# A nanobody against a Streptomyces HEPN domain

The target is a SAV-6107-like HEPN domain-containing protein from Streptomyces, possibly a single domain of it. The site is mostly helical and mixes charged side chains with exposed hydrophobic ones.

Target sequence: MDHEHWLRGQRLEACRALLAAYDEYAIAASMLTRALEREVEGSRDIGHAFGQAVSAFRNAYWQVRLVGSADVREHASRLRRHFEDHKDCVDQWLDAVLSMQGATIASARAEEERLRVQLGELHDAFMETASRAVSERPANA

Starting nanobody: DVQLQESGGGLVQAGGSLRLSCAASGSIDSFNAVGWWRQAPGKEREFVARITKKGDTLLADSVKGRFTISIDSAENTLALQMNRLKPEDTAVYYCFALKYVVYWGQGTQVTVSS

Modelled complex:
């Protein structure tokens, strides 16, 4: 009973932390990609915010891996995979802008939009999974 | 934060060579890419060359065949070997390092006389 209560609390917090980290990543990524759409590398503050958001997302993901239920972990893993794909695309776009690779800029811009839409869908699926996990009552509540 | 310091600039006659170095305060292997930009007086900055963590190099068309970029991990430095220098290579050369943030050095002057 006490262990189950404690574990359920840890699972709730891990899910909340991952959702918060996603929101911060989405904001930081949009600030950087707006600069990249203008073919500039973005300010130092924008770059730092992006890097911090990447680290925070990865840290929050591992917490879900440690304490999450099987269903929550599965949805988090799909979200994490797409997050990494999106981050890698942004990295490629930034390199292309900085190294003046015009054809690569165009392809990275298009791919970022596609990946951003897909990432949002996976975020919504994870939110639904986490909401269900929080709503379930303990067996002998 | 990351500090970058260029060295090796100076005055050289056309046809000559210079080797620029860039020292980093953090591990140079931790960046996704490191490279060089330059800016001549009254001109916009211009990409020169970069090398990625995996060793992939990219050079601007204006310097291909004349410049070589390399990393010395043991010395924690980035180098730009500049051969067959022309007066149009005259500029301040800036080292950069990229992860999610672009860090810039202070610049080193290269002057190529006729």
């Amino acid at each position: 009973m006490d262990h189950e209560h404690w574990l359920r609390g840890q699972r709730l917090e891990a899910c909340r932390a991952l959702l918060a980290a996603y929101d911060e990543y989405a904001i930081a990524a949009s600030m950087l990609t707006r600069a990249l759409e203008r073919e500039v590398e973005g300010s130092r503050d924008i770059g730092h915010a992006f890097g911090q958001a990447v680290s925070a997302f990865r840290n929050a993901y591992w917490q879900v891996r440690l304490v999450g239920s099987a269903d929550v972990r599965e949805h988090a893993s799909r979200l994490r995979r797409h997050f990494e794909d999106h981050k890698d695309c942004v990295d490629q776009w930034l390199d292309a802008v900085l190294s003046m690779q015009g054809a690569t800029i165009a392809s990275a811009r298009a791919e970022e939009e596609r990946l951003r839409v897909q990432l949002g869908e996976l975020h919504d699926a994870f939110m639904e999974t986490a909401s269900r996990a929080v709503s379930e009552r303990p067996a002998n509540a | 934060d990351v500090q970058l310091q260029e060295s090796g600039g100076g005055l050289v006659q056309a046809g000559g060579s210079l080797r620029l170095s860039c020292a980093a305060s953090g591990s140079i292997d931790s960046f996704n890419a490191v490279g060089w930009w330059r800016q001549a007086p009254g001109k916009e900055r211009e990409f020169v060359a970069r090398i990625t963590k995996k060793g992939d190099t990219l050079l601007a068309d204006s310097v291909k065949g004349r410049f070589t970029i390399s990393i010395d991990s043991a010395e924690n430095t980035l180098a730009l070997q500049m051969n067959r220098l022309k007066p149009e290579d005259t500029a301040v050369y800036y080292c950069f390092a990229l992860k999610y943030v672009v860090y810039w050095g202070q610049g080193t002057q290269v002057t190529v006389s006729s």

All structures and binding changes here are computational predictions, not experimental observations.

At the start, the binder's Trp37, Phe96, Leu98, Val102 and Trp104 gather around the target's own Leu98. Binder Arg50 forms a salt bridge with target Asp95, as does binder Asp1 with target Arg44. Each design is built from and compared with the reference, the best design so far. Replacements are always in the binder.

## CDR3 and the neighbouring loops

With Leu58 to Glu and Val101 to Leu in place, the binder is predicted to bind worse. In the reference, Leu58 in CDR2 rests on target Gln101, and Val101 in CDR3 lies against target Gly47 and His48. Leucine may crowd that helix, but the design has no reliable pose to confirm this.

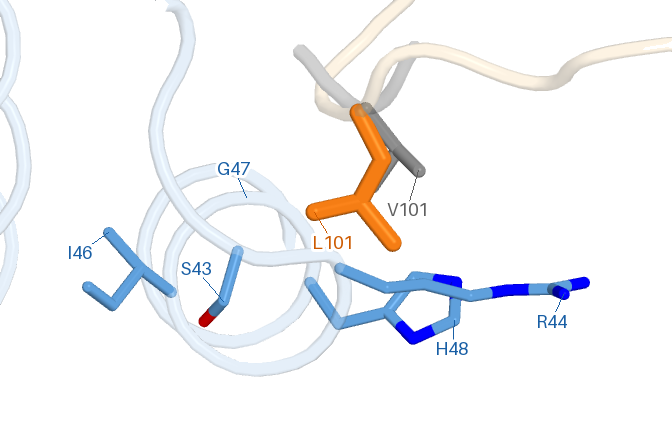
Val101 to Leu, overlaid on the reference pose near target Arg44, Gly47 and His48, with the old side chain gray, the new one orange and target residues blue. Dashes in these pictures mark polar contacts in a single prediction; only those that persist from model to model count as bonds in the text.

Following Arg50 to Gln and Tyr100 to Glu, predicted binding is weaker. Glutamine lacks the charge that pairs Arg50, in CDR2, with target Asp95. Glutamate lacks the ring that Tyr100, in CDR3, lays over target Phe50, Gly51 and Asp91. Either loss could matter, and the new contacts are uncertain.

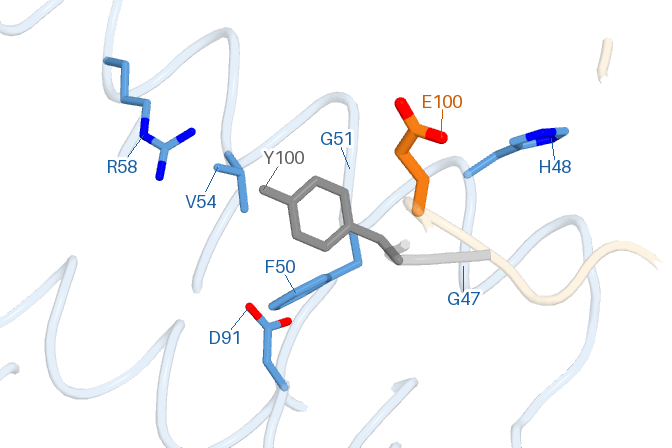
Tyr100 to Glu, overlaid on the reference pose near target Phe50, Gly51 and Asp91.

The design with Asn32 to Ser and Val102 to Phe is computed to be the weaker binder. Asn32 in CDR1 only grazes target Asp91, while Val102 in CDR3 fits against target Glu41 and Leu98. A phenyl ring may be too bulky there, though no dependable pose emerges.

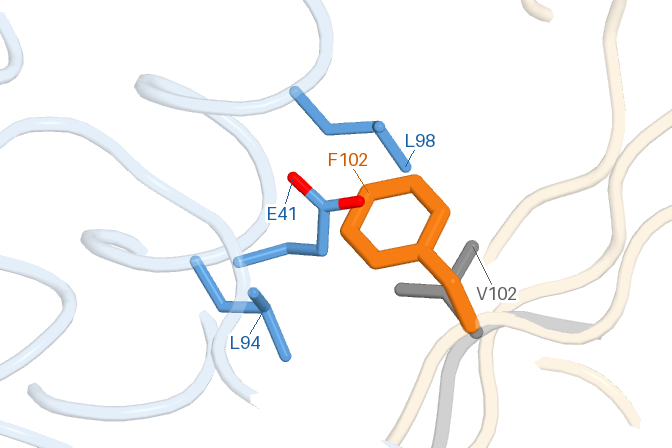
Val102 to Phe, overlaid on the reference pose near target Glu41, Leu94 and Leu98.

With Ala33 to Ile and Tyr100 to Leu, the binder is expected to bind worse. Ala33 in CDR1 just reaches target Asp95, so isoleucine may push hydrophobic bulk toward a charge, while leucine gives up tyrosine's flat ring. The design's placement is too uncertain to test either idea.

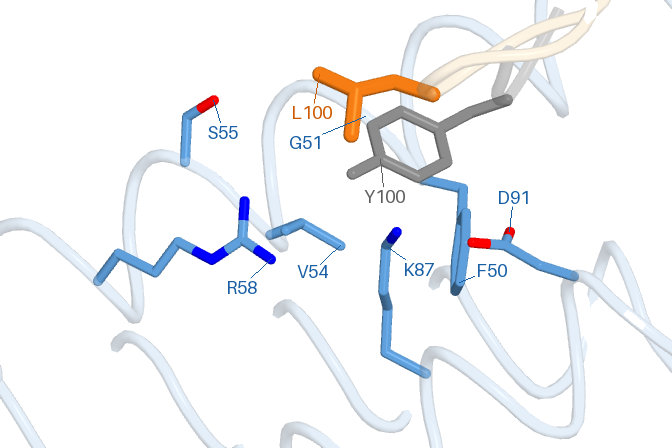
Tyr100 to Leu near target Phe50, Gly51, Lys87 and Asp91.

After Asn32 to Glu and Leu58 to Ser, modelled binding weakens, and the starting nanobody remains the reference. Glutamate might repel target Asp91, and serine offers target Gln101 less packing surface. Without a trustworthy pose, both explanations are conjecture.

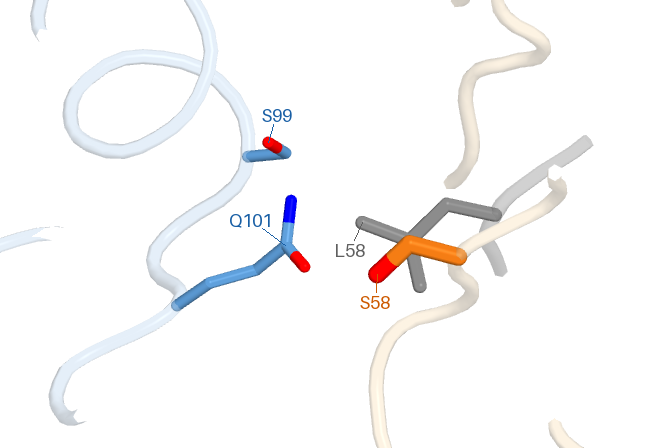
Leu58 to Ser near target Ser99 and Gln101.

## The target's aspartates and Gln101

The design with Leu98 to Arg and Tyr100 to Glu, both in CDR3, is predicted to be by far the stronger binder. Arg98 keeps leucine's packing against target Leu94, Asp95 and Leu98 and adds salt bridges to target Asp91 and Asp95. Glu100 leaves target Asp91 and lies on Gly47, Phe50 and Gly51. Hydrogen bonds also appear from binder Asn32 to target Asp91 and from binder Trp104 to target Glu41.

Arginine's long aliphatic stem and charged tip seem well matched to leucines bordered by acids, although its effect is not isolated. Both replacements enter the reference.

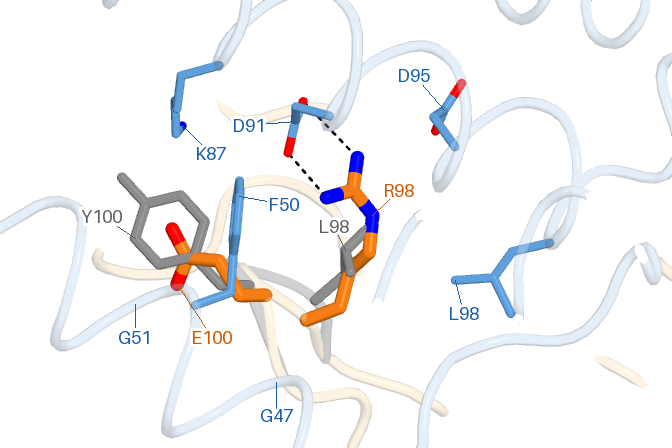
Leu98 to Arg and Tyr100 to Glu near target Gly47, Phe50, Asp91, Asp95 and Leu98.

With Arg50 to Ala and Arg98 to Thr in place, the binder is expected to bind far worse. These replacements remove the side chains that pair with target Asp91 and Asp95. No credible pose results, plausibly because the acidic patch has lost its positive partners.

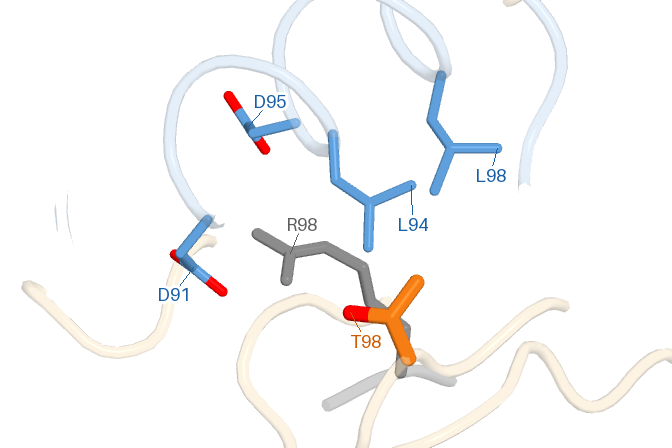
Arg98 to Thr, overlaid on the reference pose near target Asp91, Leu94, Asp95 and Leu98.

Following Asn32 to Gln and Leu58 to Ser, computed binding is much weaker. The longer Gln32 loses the hydrogen bond to target Asp91, and Ser58 trades packing against target Gln101 for a hydrogen bond. Binder Glu100 gains a salt bridge to target Lys87, but the new polar contacts apparently cannot repay the losses.

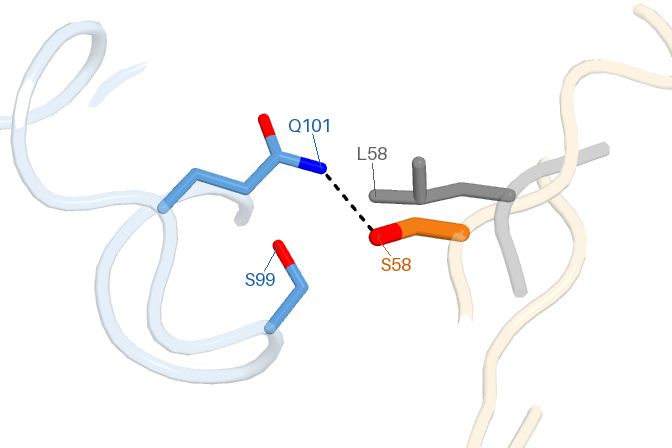
Leu58 to Ser beside target Ser99 and Gln101.

The design with Leu58 to Tyr and Phe96 to Met is modelled as much the weaker binder. Tyr58 loses hold of target Gln101, while Met96 in CDR3 only brushes target Leu98, as Phe96 does in the reference. Binder Phe47 loses packing with target Met100, and binder Arg98 with target Asp95 and Leu98. This looser fit may outweigh new polar links from binder Arg50 and Glu100 to target Ser99 and Lys87, respectively.

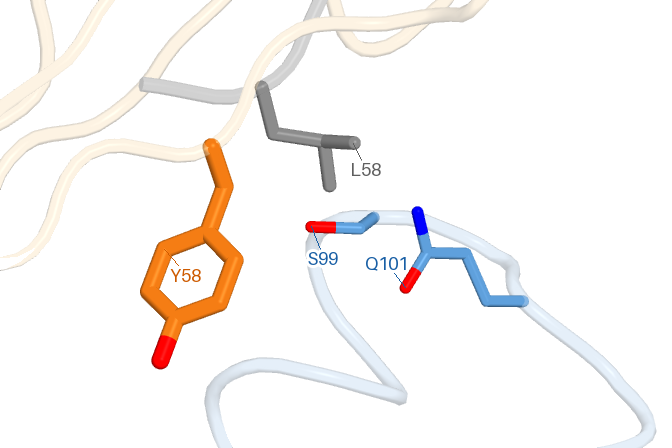
Leu58 to Tyr near target Ser99 and Gln101.

With Arg98 to Asn and Glu100 to Met, the binder is predicted to bind worse. Asn98 still touches target Leu94 and Leu98 but cannot form salt bridges, and binder Asn32 loses its bond to target Asp91. Met100 keeps target Phe50 and exchanges the glycines for Lys87. The lost charge pairing is a likely cause.

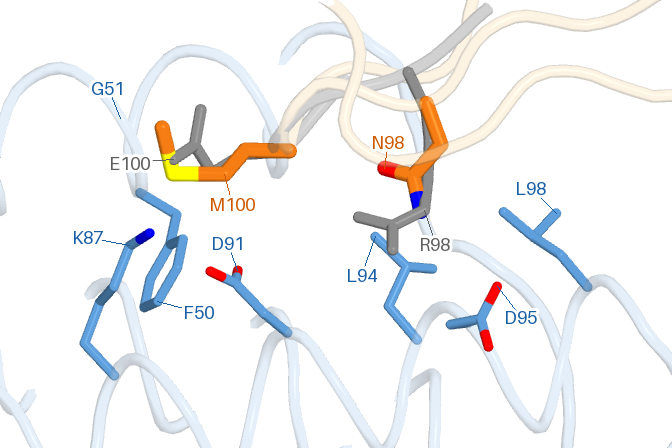
Arg98 to Asn and Glu100 to Met near target Phe50, Lys87, Asp91 and Asp95.

## CDR3 along the helices

Following Phe96 to Tyr and Val101 to Ala, predicted binding is stronger. Tyr96 turns a glancing contact with target Leu98 into packing, and Ala101 keeps valine's contacts with target Arg44, Gly47 and His48. Binder Tyr103 gains a hydrogen bond to target His48, and binder Trp104 settles against target Leu98. The smaller alanine may let the loop sit closer, but either replacement could be responsible. Both are carried forward.

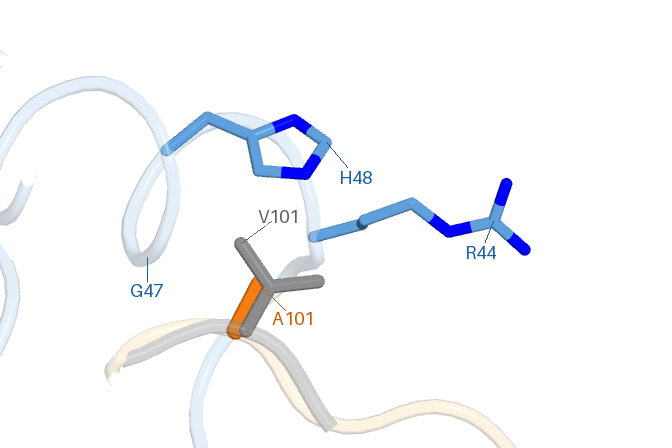
Val101 to Ala near target Arg44, Gly47 and His48.

The design with Leu58 to Ile and Glu100 to Tyr is computed to be the stronger binder. Ile58 stays against target Gln101. The restored Tyr100 keeps target Gly47, Phe50 and Gly51 and also reaches Lys87 and Asp91. Glycines leave a helix surface open, which probably suits a broad ring. Binder Trp37 gains packing with target Met100, while binder Trp104 leaves target Leu98. This design becomes the reference.

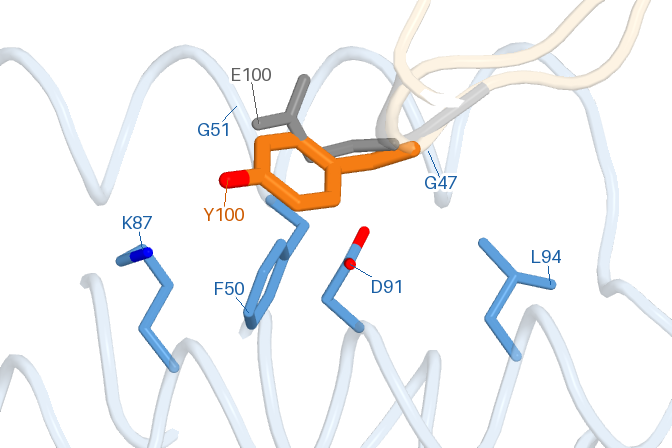
Glu100 to Tyr near target Gly47, Phe50, Gly51, Lys87 and Asp91.

## Around target Asp95 and Leu98

With Ala33 to Asn and Arg50 to Lys in place, the binder is expected to bind far worse. Asn33 gains a hydrogen bond to target Asp95, and Lys50 keeps the salt bridge there while adding packing and a hydrogen bond with target Ser99. However, binder Ile58 parts from target Gln101, and binder Tyr96 from target Leu98. The contacts do not readily explain so large a drop.

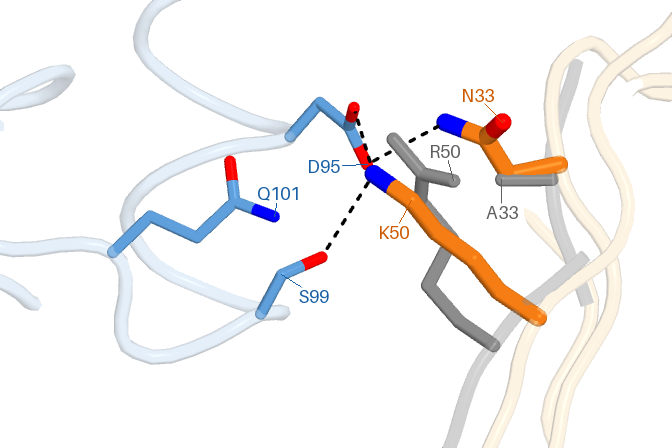
Ala33 to Asn and Arg50 to Lys near target Asp95, Ser99 and Gln101.

After Arg98 to Lys and Tyr103 to Ser, modelled binding weakens. Lys98 retains the packing and the salt bridge to target Asp91 but loses the bridge to Asp95, perhaps because its compact amine cannot span the acids as arginine does. Ser103 in CDR3 gives up tyrosine's contacts with target Arg44 and His48, which may also contribute.

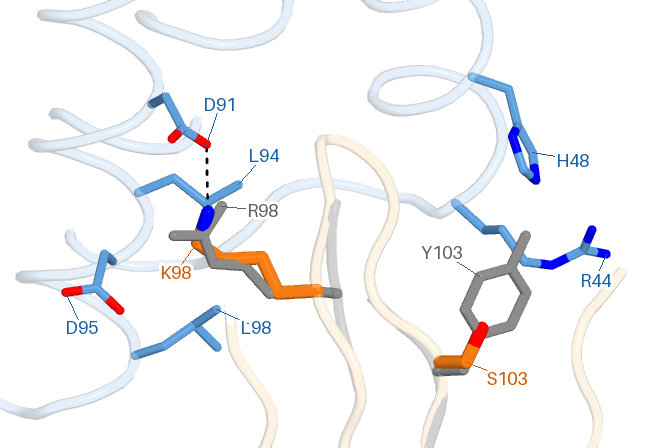
Arg98 to Lys and Tyr103 to Ser near target Arg44, His48, Asp91 and Asp95.

The design with Tyr96 to Ala and Val102 to Met is predicted to be the weaker binder. Ala96 no longer reaches target Leu98, while Met102 keeps that leucine but loses target Glu41. Binder Trp37 and Arg98 also shed some packing, and binder Trp104 loses its bond to target Glu41. The cluster around target Leu98 appears to loosen.

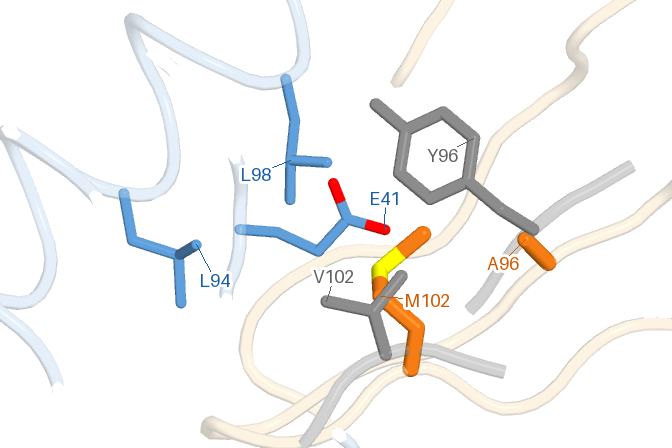
Tyr96 to Ala and Val102 to Met near target Glu41, Leu94 and Leu98.

With Ala33 to Arg and Val102 to Lys, the binder is expected to bind far worse. Ala33 sits near target Asp95 and Val102 against target Glu41 and Leu98, so positive charges might seem suitable. Yet the design cannot be placed reliably, possibly because long charged side chains do not fit these spaces.

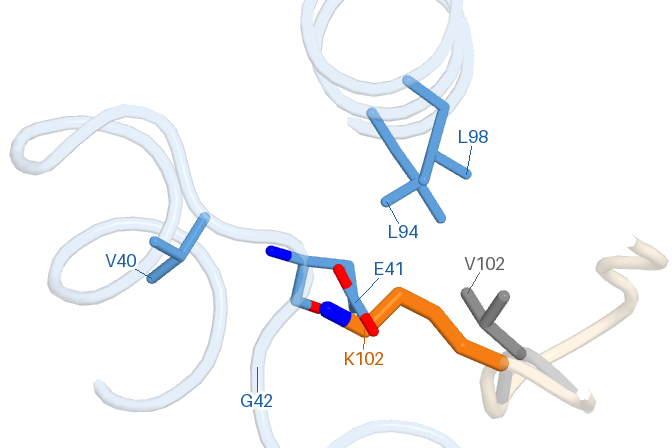
Val102 to Lys, overlaid on the reference pose near target Glu41, Leu94 and Leu98.

Following Asn32 to Gly and Arg50 to Asn, computed binding is much weaker. Gly32 loses the hydrogen bond to target Asp91, and Asn50 merely skims target Ser99 instead of pairing with Asp95. Binder Tyr100 also slips off target Asp91. New packing between binder Val102 and target Leu94 seems insufficient to offset these losses at the acids.

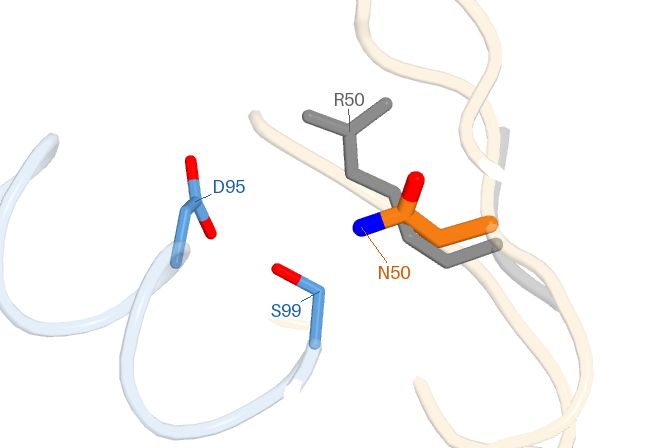
Arg50 to Asn near target Asp95 and Ser99.

## The whole interface

The best design overall carries Leu58 to Ile, Phe96 to Tyr, Leu98 to Arg and Val101 to Ala, with position 100 back at tyrosine. It is predicted to bind far better than the start, and its interface is modelled with confidence.

Final sequence: DVQLQESGGGLVQAGGSLRLSCAASGSIDSFNAVGWWRQAPGKEREFVARITKKGDTILADSVKGRFTISIDSAENTLALQMNRLKPEDTAVYYCYARKYAVYWGQGTQVTVSS

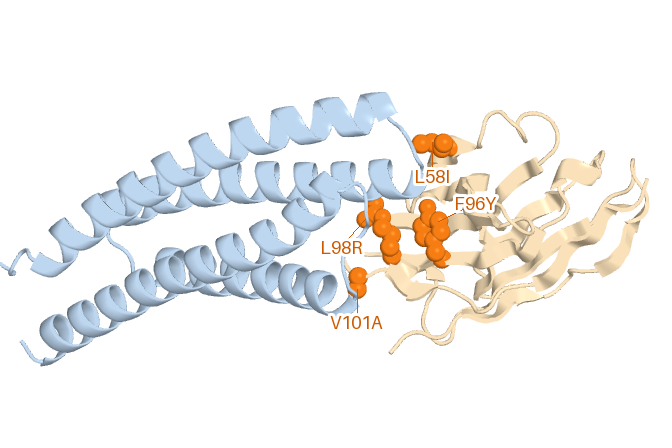
The final complex, with the target pale blue, the binder pale orange and side chains that differ from the start as orange spheres.

Because replacements come in pairs, preferences at single positions remain inferences. The predictions favor arginines at binder positions 50 and 98, supported by Asn32, facing target Asp91 and Asp95. They also favor hydrophobic cover for target Leu98 and Met100, supplied by binder Trp37, Phe47, Tyr96 and a compact Val102.

Along the target helix from Arg44 to Gly51, the favored binder has tyrosines at 100 and 103 and a small side chain at 101. A branched aliphatic residue at binder position 58 suits target Gln101, while the binder's framework Asp1 and Trp104 hold target Arg44 and Glu41.

The predictions argue against shortening or neutralizing the arginines, enlarging binder positions 33 or 102, and trading close packing for extra polar contacts.